The target is a winged helix-turn-helix transcriptional regulator from Eubacteriales.

Target sequence: MKNNFWNMLKEVESAYNFHRRKVMNKYSLSAIEVDVMLFLANNGGLNTAADIVSVRKISKSHVSLATDELYKKGYICKKVDSANRKRICLFITPKADEIVRYGQEQQEEFMKKIGDGFSEDEKRQFFDSFDRIIDNVRRFYNVKPKESTD

Starting binder: NKKSSSSSKKKSFYKFMLEFEKEALKLAQELADLYDKVENSGDNDEEAKKEVKKQLKEFLEGLEYFRYLMKINLN

In silico complex, binder last:
Amino acid sequence: MKNNFWNMLKEVESAYNFHRRKVMNKYSLSAIEVDVMLFLANNGGLNTAADIVSVRKISKSHVSLATDELYKKGYICKKVDSANRKRICLFITPKADEIVRYGQEQQEEFMKKIGDGFSEDEKRQFFDSFDRIIDNVRRFYNVKPKESTD
Amino acid sequence: NKKSSSSSKKKSFYKFMLEFEKEALKLAQELADLYDKVENSGDNDEEAKKEVKKQLKEFLEGLEYFRYLMKINLN
């Protein structure tokens, strides 16, 4: 059975990809390189390759390739965590500041487009409605939320 | 034809997002009804149960993906 939900989800994804592609083209970055940079910029405290794999659900090999390229380009640096010598933390460098600002601007433009016509209360109610749908589906599937599973 | 699609792009995503929510609720209800039918059937059909669970999993993954896309840009 095909519901219009799947086609509409693809339209939302396409709208986001339109903005991401502007960043990719302007700075000659891959989609995953853009994703990694904006992840680090937007998620303070989550800054290891493992964090990116866990949260973004991007394969370990793709994250490794993207971080290696960003490192070669001078856009990120690596530092050993002072509290845990086995933990390698990733940080955006000043060289990448313009890319990050432009990328965040593009993410904001996406959100303005999809939020156009919503009050703040309406946005909150919309996301609450989606959270309730997710909870209901989980109950029928009998799946408890897990941090490490898709 | 193709030019009319650019006129559709000028419409607020507001109406699109309300319709998207409606379609998500509709699919959720359809799968809930199917789940109840299969689970309350006297015909203990394991293949039907497996198919319903597969569709629920796929739907859940789609909902999570949407939330993820929106969460990228939430304050």
């Amino acid at each position: 059975m095909k519901n219009n939900f799947w086609n509409m989800l693809k339209e939302v994804e396409s709208a986001y990809n339109f903005h991401r592609r502007k960043v990719m083209n302007k700075y000659s970055l891959s989609a995953i390189e853009v994703d990694v940079m904006l992840f680090l910029a937007n998620n303070g405290g989550l800054n290891t390759a493992a964090d990116i794999v866990s949260v973004r659900k991007i394969s370990k090999s793709h994250v490794s390739l993207a971080t290696d390229e960003l490192y070669k380009k001078g856009y990120i640096c690596k530092k050993v965590d002072s509290a845990n010598r086995k933990r390698i933390c990733l940080f955006i460098t000043p060289k990448a500041d313009e890319i990050v600002r432009y990328g965040q601007e593009q993410q904001e433009e996406f959100m303005k487009k999809i939020g156009d016509g919503f009050s703040e209360d309406e946005k909150r109610q919309f996301f609450d409605s989606f959270d309730r749908i997710i909870d209901n589906v989980r109950r029928f599937y009998n799946v408890k939320p897990k941090e490490s599973t898709d | 034809n193709k030019k009319s699609s650019s006129s559709s792009k000028k419409k607020s995503f507001y109406k699109f997002m309300l319709e998207f929510e409606k379609e998500a609720l509709k699919l959720a209800q359809e799968l809930a009804d199917l789940y109840d039918k299969v689970e309350n059937s006297g015909d203990n059909d394991e293949e039907a149960k497996k198919e319903v669970k597969k569709q629920l999993k796929e739907f859940l993954e789609g909902l999570e993906y949407f939330r993820y896309l929106m969460k990228i840009n939430l304050n």

All structures here are computed, so every effect on binding is a prediction rather than a measurement.

## Design 1

After Glu21→Asn and Ala24→Met, does the binder bind the target more or less avidly?

Prediction: Less avidly, it seems. Met24 reaches target Ile133, but Asn21 loses glutamate's hydrogen bond to target Ser129. Either change could be responsible, and the starting binder remains the best design so far.

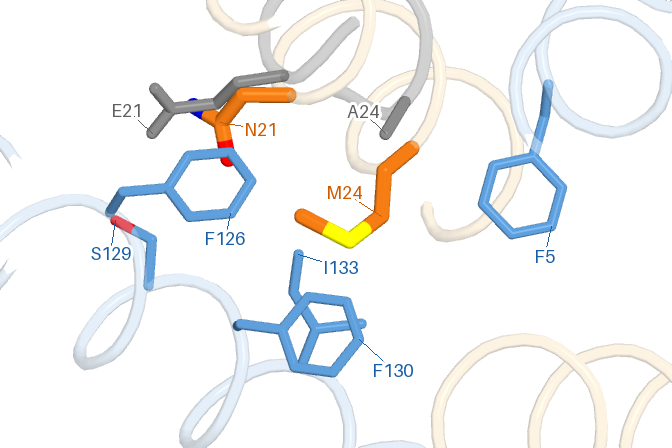
Glu21→Asn and Ala24→Met, old side chains gray and new ones orange, with target Phe126, Ser129 and Ile133 in blue. Throughout, dashed lines are the polar contacts of just the one model drawn; only those that persist from model to model count as bonds in the text.

## Design 2

Does Glu23→Asp leave binding intact?

Prediction: No, it severely impairs binding. Glu23 lies against target Asn4, Phe5 and Met8. Aspartate keeps only Phe5 of these, and its backbone hydrogen bond to target Asn3 apparently cannot compensate.

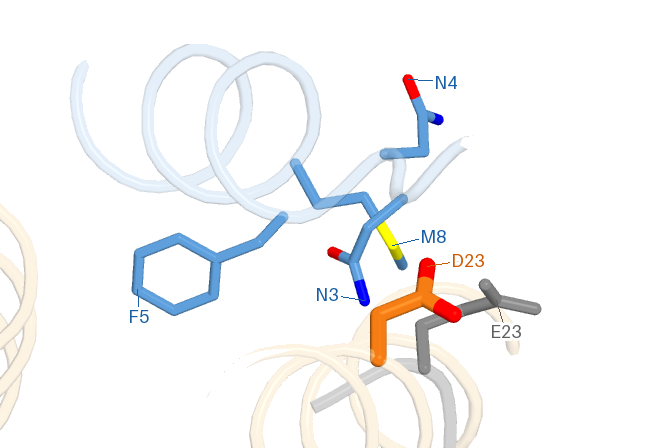
Glu23→Asp beside target Asn3, Asn4, Phe5 and Met8.

## Design 3

What is your best estimate: does Glu23→Arg strengthen, weaken or preserve binding?

Prediction: Weakens it, by this estimate. Arginine touches the same target residues as glutamate, so the contacts do not explain the loss.

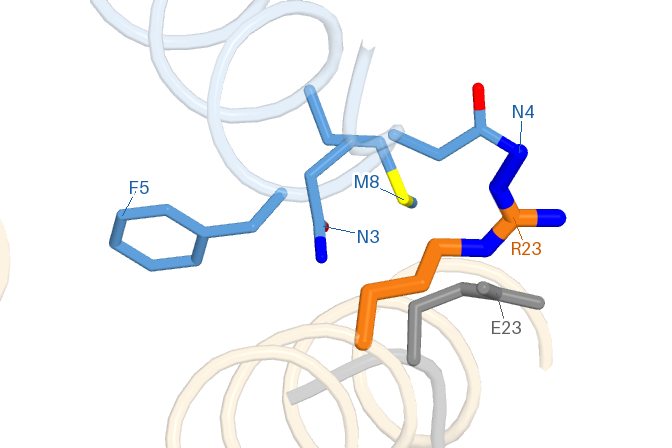
Glu23→Arg beside target Asn3, Asn4, Phe5 and Met8.

## Design 4

After Leu69→Phe, does the binder hold the target more or less avidly?

Prediction: Less avidly, it seems. Both side chains rest on target Tyr16, but nearby binder Ile72 loses contact with target Gln107, suggesting that the bulkier ring disturbs the local fit.

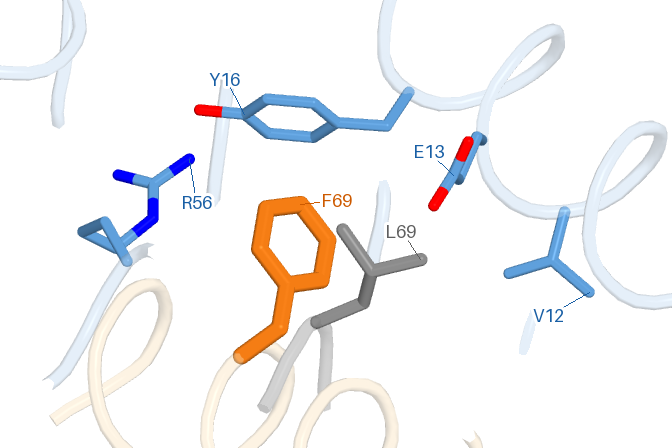
Leu69→Phe with target Val12, Glu13, Tyr16 and Arg56.

## Design 5

Do Leu27→Glu and Lys53→Glu leave binding intact?

Prediction: No, they greatly impair it. Position 27 trades its packing against target Asn3 and Phe5 for a hydrogen bond to Trp6. Position 53 lets go of target Tyr141, and the binder also loses contacts with target Phe140. Uncovering these aromatic rings is probably costly, though neither change can be singled out.

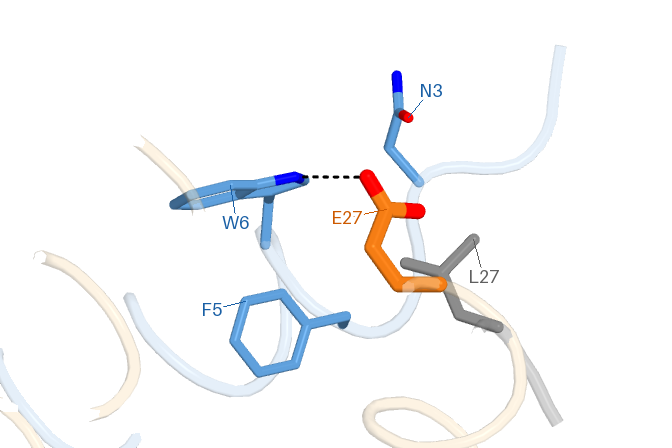
Leu27→Glu near target Asn3, Phe5 and Trp6.

## Design 6

Would you expect Leu27→Tyr to strengthen, weaken or preserve binding?

Prediction: Preserves it, by this estimate. Tyrosine keeps leucine's contacts with target Asn3 and Phe5 and adds Trp6. The extra aromatic contact brings no clear gain, so Leu27 stays.

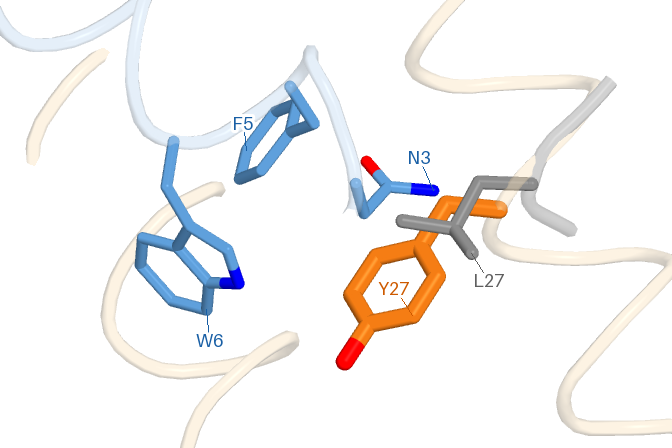
Leu27→Tyr near target Asn3, Phe5 and Trp6.

## Design 7

After Leu69→Lys, is the target bound more or less avidly?

Prediction: Far less avidly, it seems. Lysine still meets target Tyr16, but brings a positive charge close to target Arg20 and Arg56, which probably repel it.

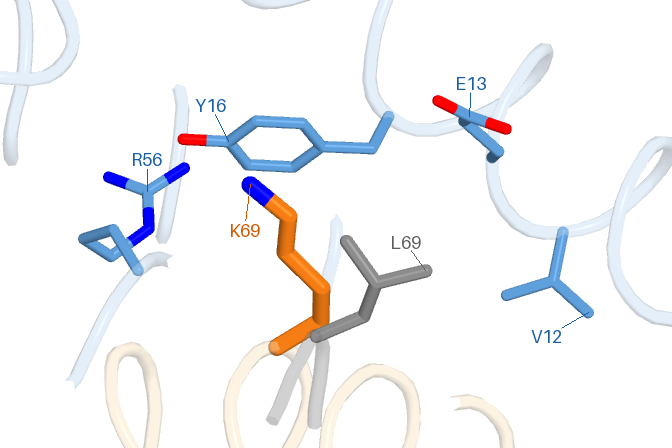
Leu69→Lys with target Val12, Glu13, Tyr16 and Arg56.

## Design 8

Does Phe13→Gly leave binding intact?

Prediction: Yes, and it improves it. The ring's contacts with target Lys113 and Ile114 disappear, while binder Gly13 and Tyr14 form backbone hydrogen bonds with the backbone of target Asp116. Removing the side chain may let the main chains draw together. This becomes the best design so far, and Gly13 carries forward.

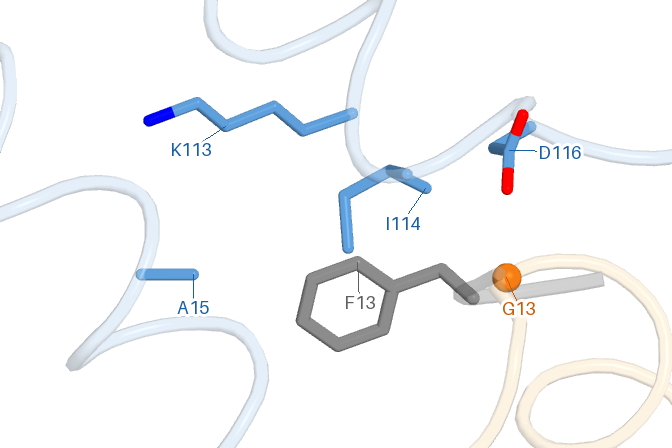
Phe13→Gly beside target Lys113, Ile114 and Asp116.

## Design 9

By your estimate, does Phe66→His strengthen, weaken or preserve binding?

Prediction: Weakens it greatly. Histidine sits among the same target residues, Leu9, Val12, Phe126 and Phe130, but its polar ring is probably costly to bury in such an oily pocket.

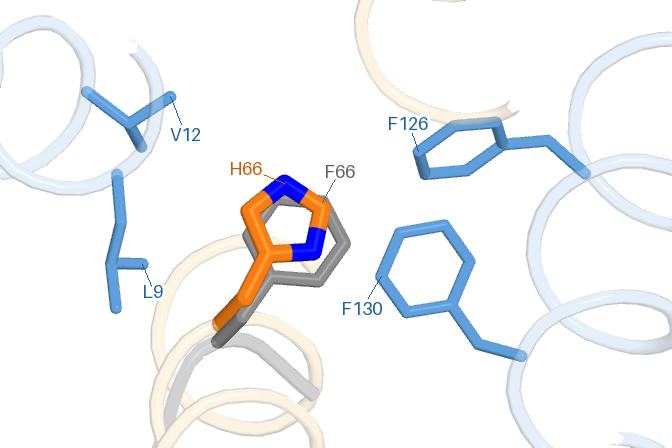
Phe66→His among target Leu9, Val12, Phe126 and Phe130.

## Design 10

After Phe16→Trp and Phe59→Trp, does the binder bind more or less avidly?

Prediction: Much less avidly, it seems. Trp16 gains a hydrogen bond to target Glu11 and Trp59 reaches target Ile133, but binder Ala32 and Tyr35 shift from target Phe140 to Tyr141. One or both larger rings may be displacing the helices.

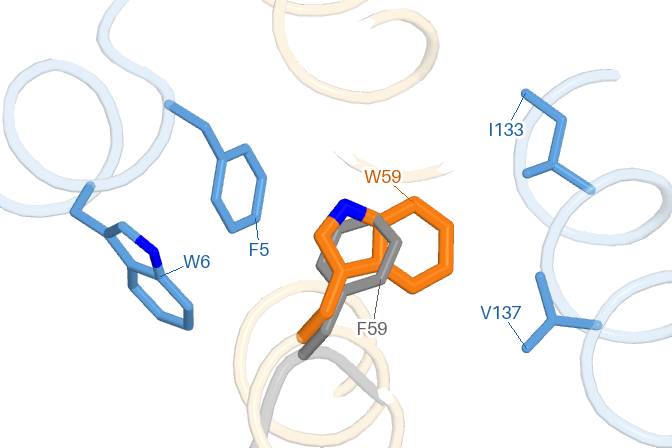
Phe59→Trp with target Phe5, Trp6, Ile133 and Val137.

## Design 11

Does Glu64→Gln leave binding intact?

Prediction: Yes, essentially untouched. The salt bridge to target Arg138 gives way to glancing contacts, suggesting that this charge pair contributes little overall. Glu64 is retained.

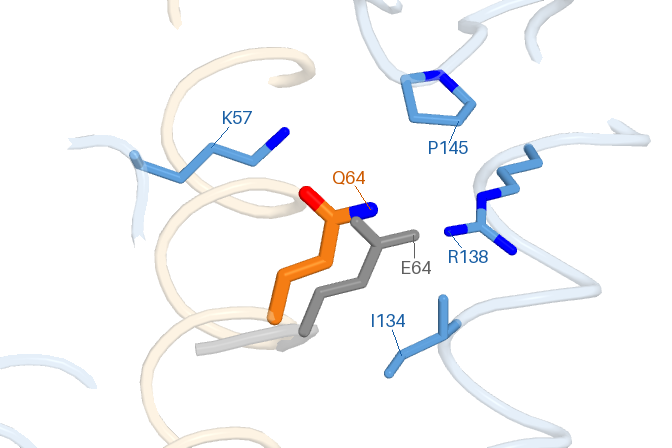
Glu64→Gln near target Lys57, Ile134, Arg138 and Pro145.

## Design 12

Is Phe66→Trp likely to strengthen, weaken or preserve binding?

Prediction: Weakens it sharply, by this estimate. Tryptophan touches the same pocket residues, but the binder loses contacts with target Phe140 elsewhere. The larger ring may fit only by shifting the interface.

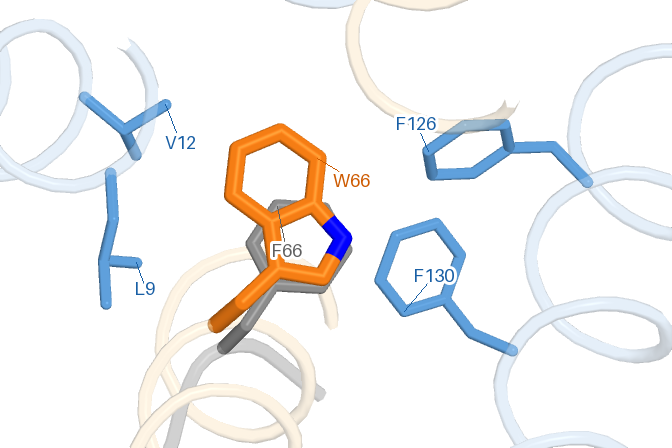
Phe66→Trp among target Leu9, Val12, Phe126 and Phe130.

## Design 13

After Phe66→Leu, does the binder hold on more or less avidly?

Prediction: Far less avidly, it seems. Leucine no longer reaches target Phe126, and binder Gly13 loses its hydrogen bond to target Asp116. Alongside histidine and tryptophan, this suggests that the pocket needs phenylalanine's size and shape as well as its nonpolar character.

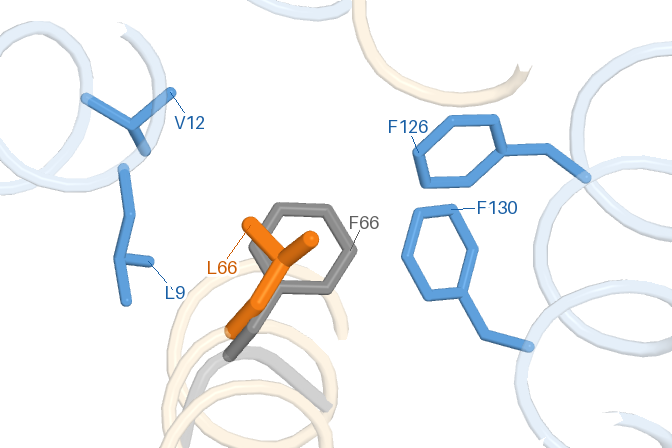
Phe66→Leu among target Leu9, Val12, Phe126 and Phe130.

## Design 14

Do Tyr14→Lys and Met17→Leu leave binding intact?

Prediction: Yes, and they improve it. Lys14 keeps the backbone bond to target Asp116 and replaces tyrosine's hydrogen bond to target Glu122 with a salt bridge. Leu17 preserves methionine's contacts with target Ile114, Phe118 and Phe126, and binder Leu18 now meets Phe118 too. Charge pairing, snugger packing or both may help. Both changes join Gly13 in the best design so far.

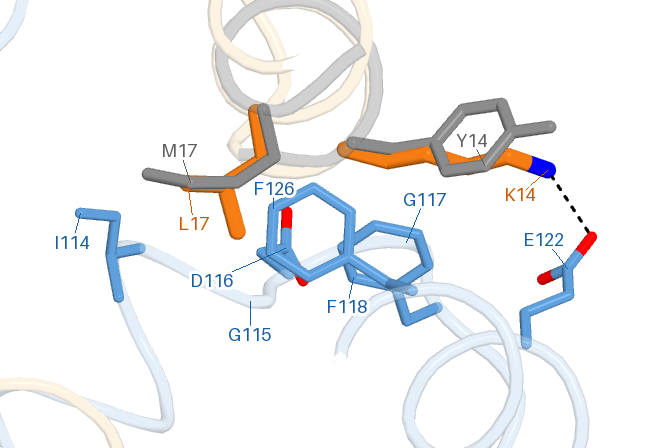
Tyr14→Lys and Met17→Leu with target Ile114, Asp116, Phe118, Glu122 and Phe126.

## Design 15

What is your estimate for Lys2→Asn: stronger, weaker or preserved binding?

Prediction: Preserved, by this estimate. Neither side chain, in the binder's first helix, makes lasting contact with the target. The change is not kept.

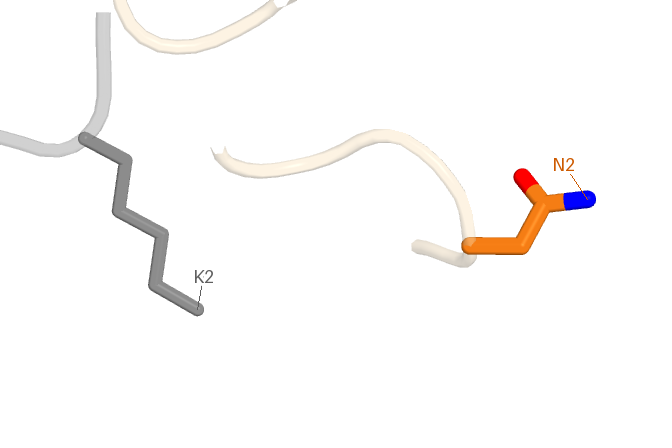
Lys2→Asn, with the old binder laid onto the new pose and no target residue close enough to draw.

## Design 16

After Lys2→Asn and Ala32→Met, does the binder bind more or less avidly?

Prediction: Apparently neither; binding looks unchanged. Position 2 stays clear of the target, and methionine simply takes over alanine's contact with target Phe140. Neither change carries forward.

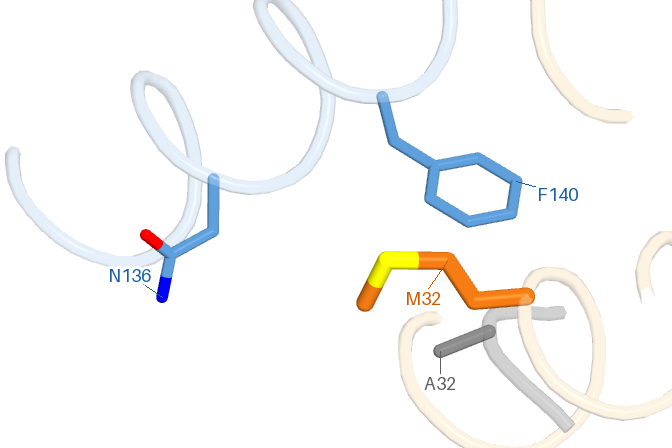
Ala32→Met beside target Asn136 and Phe140.

## Design 17

Do Glu23→Val and Lys26→Glu leave binding intact?

Prediction: Yes, essentially untouched. Val23 keeps the contacts with target Asn4, Phe5 and Met8 and adds a backbone hydrogen bond to Asn3, while position 26 loses only a faint touch on that asparagine. A negative charge at 23 thus seems dispensable, at least alongside Glu26. Neither change is kept.

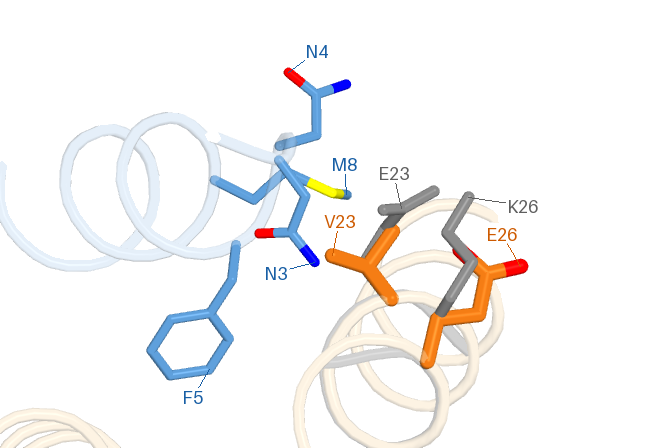
Glu23→Val and Lys26→Glu near target Asn3, Asn4, Phe5 and Met8.

## What this target wants

The best design overall is Design 14, which carries Phe13→Gly, Tyr14→Lys and Met17→Leu and is predicted to bind better than the starting binder.

Final sequence: NKKSSSSSKKKSGKKFLLEFEKEALKLAQELADLYDKVENSGDNDEEAKKEVKKQLKEFLEGLEYFRYLMKINLN

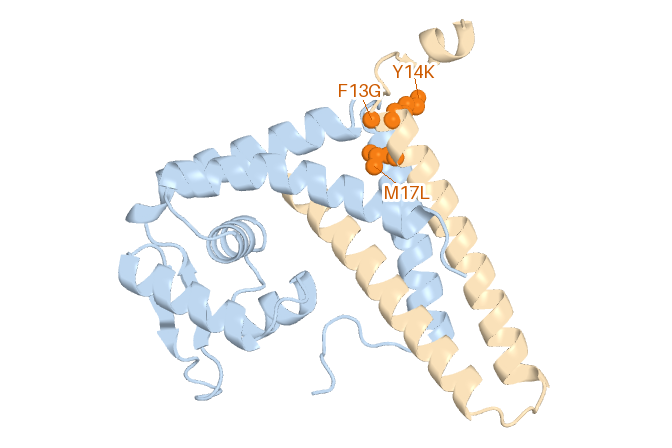
The whole final complex, with the target pale blue, the binder pale orange and the side chains that differ from the start as orange spheres.

The predictions favor a nonpolar face on the binder's second and third helices. Its clearest requirement is Phe66, lodged against target Val12, Phe126 and Phe130, where the smaller, larger and more polar replacements all fare far worse. Binder Phe20, Leu63 and Met70 extend this face, though they are untested. Leucine is favored at 69, against target Tyr16, over an aromatic ring or especially a positive charge.

Beside the target loop containing Asp116, the predictions favor glycine at binder position 13, apparently to allow backbone hydrogen bonds. They also favor Lys14 and Leu17 as a pair, facing target Glu122 and Phe118. Position 23 does best with side chains that keep its packing, such as glutamate or valine (tried only with Glu26), although arginine shows that those contacts alone are not enough. Position 27 accepts leucine or tyrosine, and positions 2, 32 and 64 tolerate the changes tried.

The predictions argue against aspartate or arginine at binder position 23, paired glutamates at 27 and 53, paired tryptophans at 16 and 59, and Asn21 combined with Met24.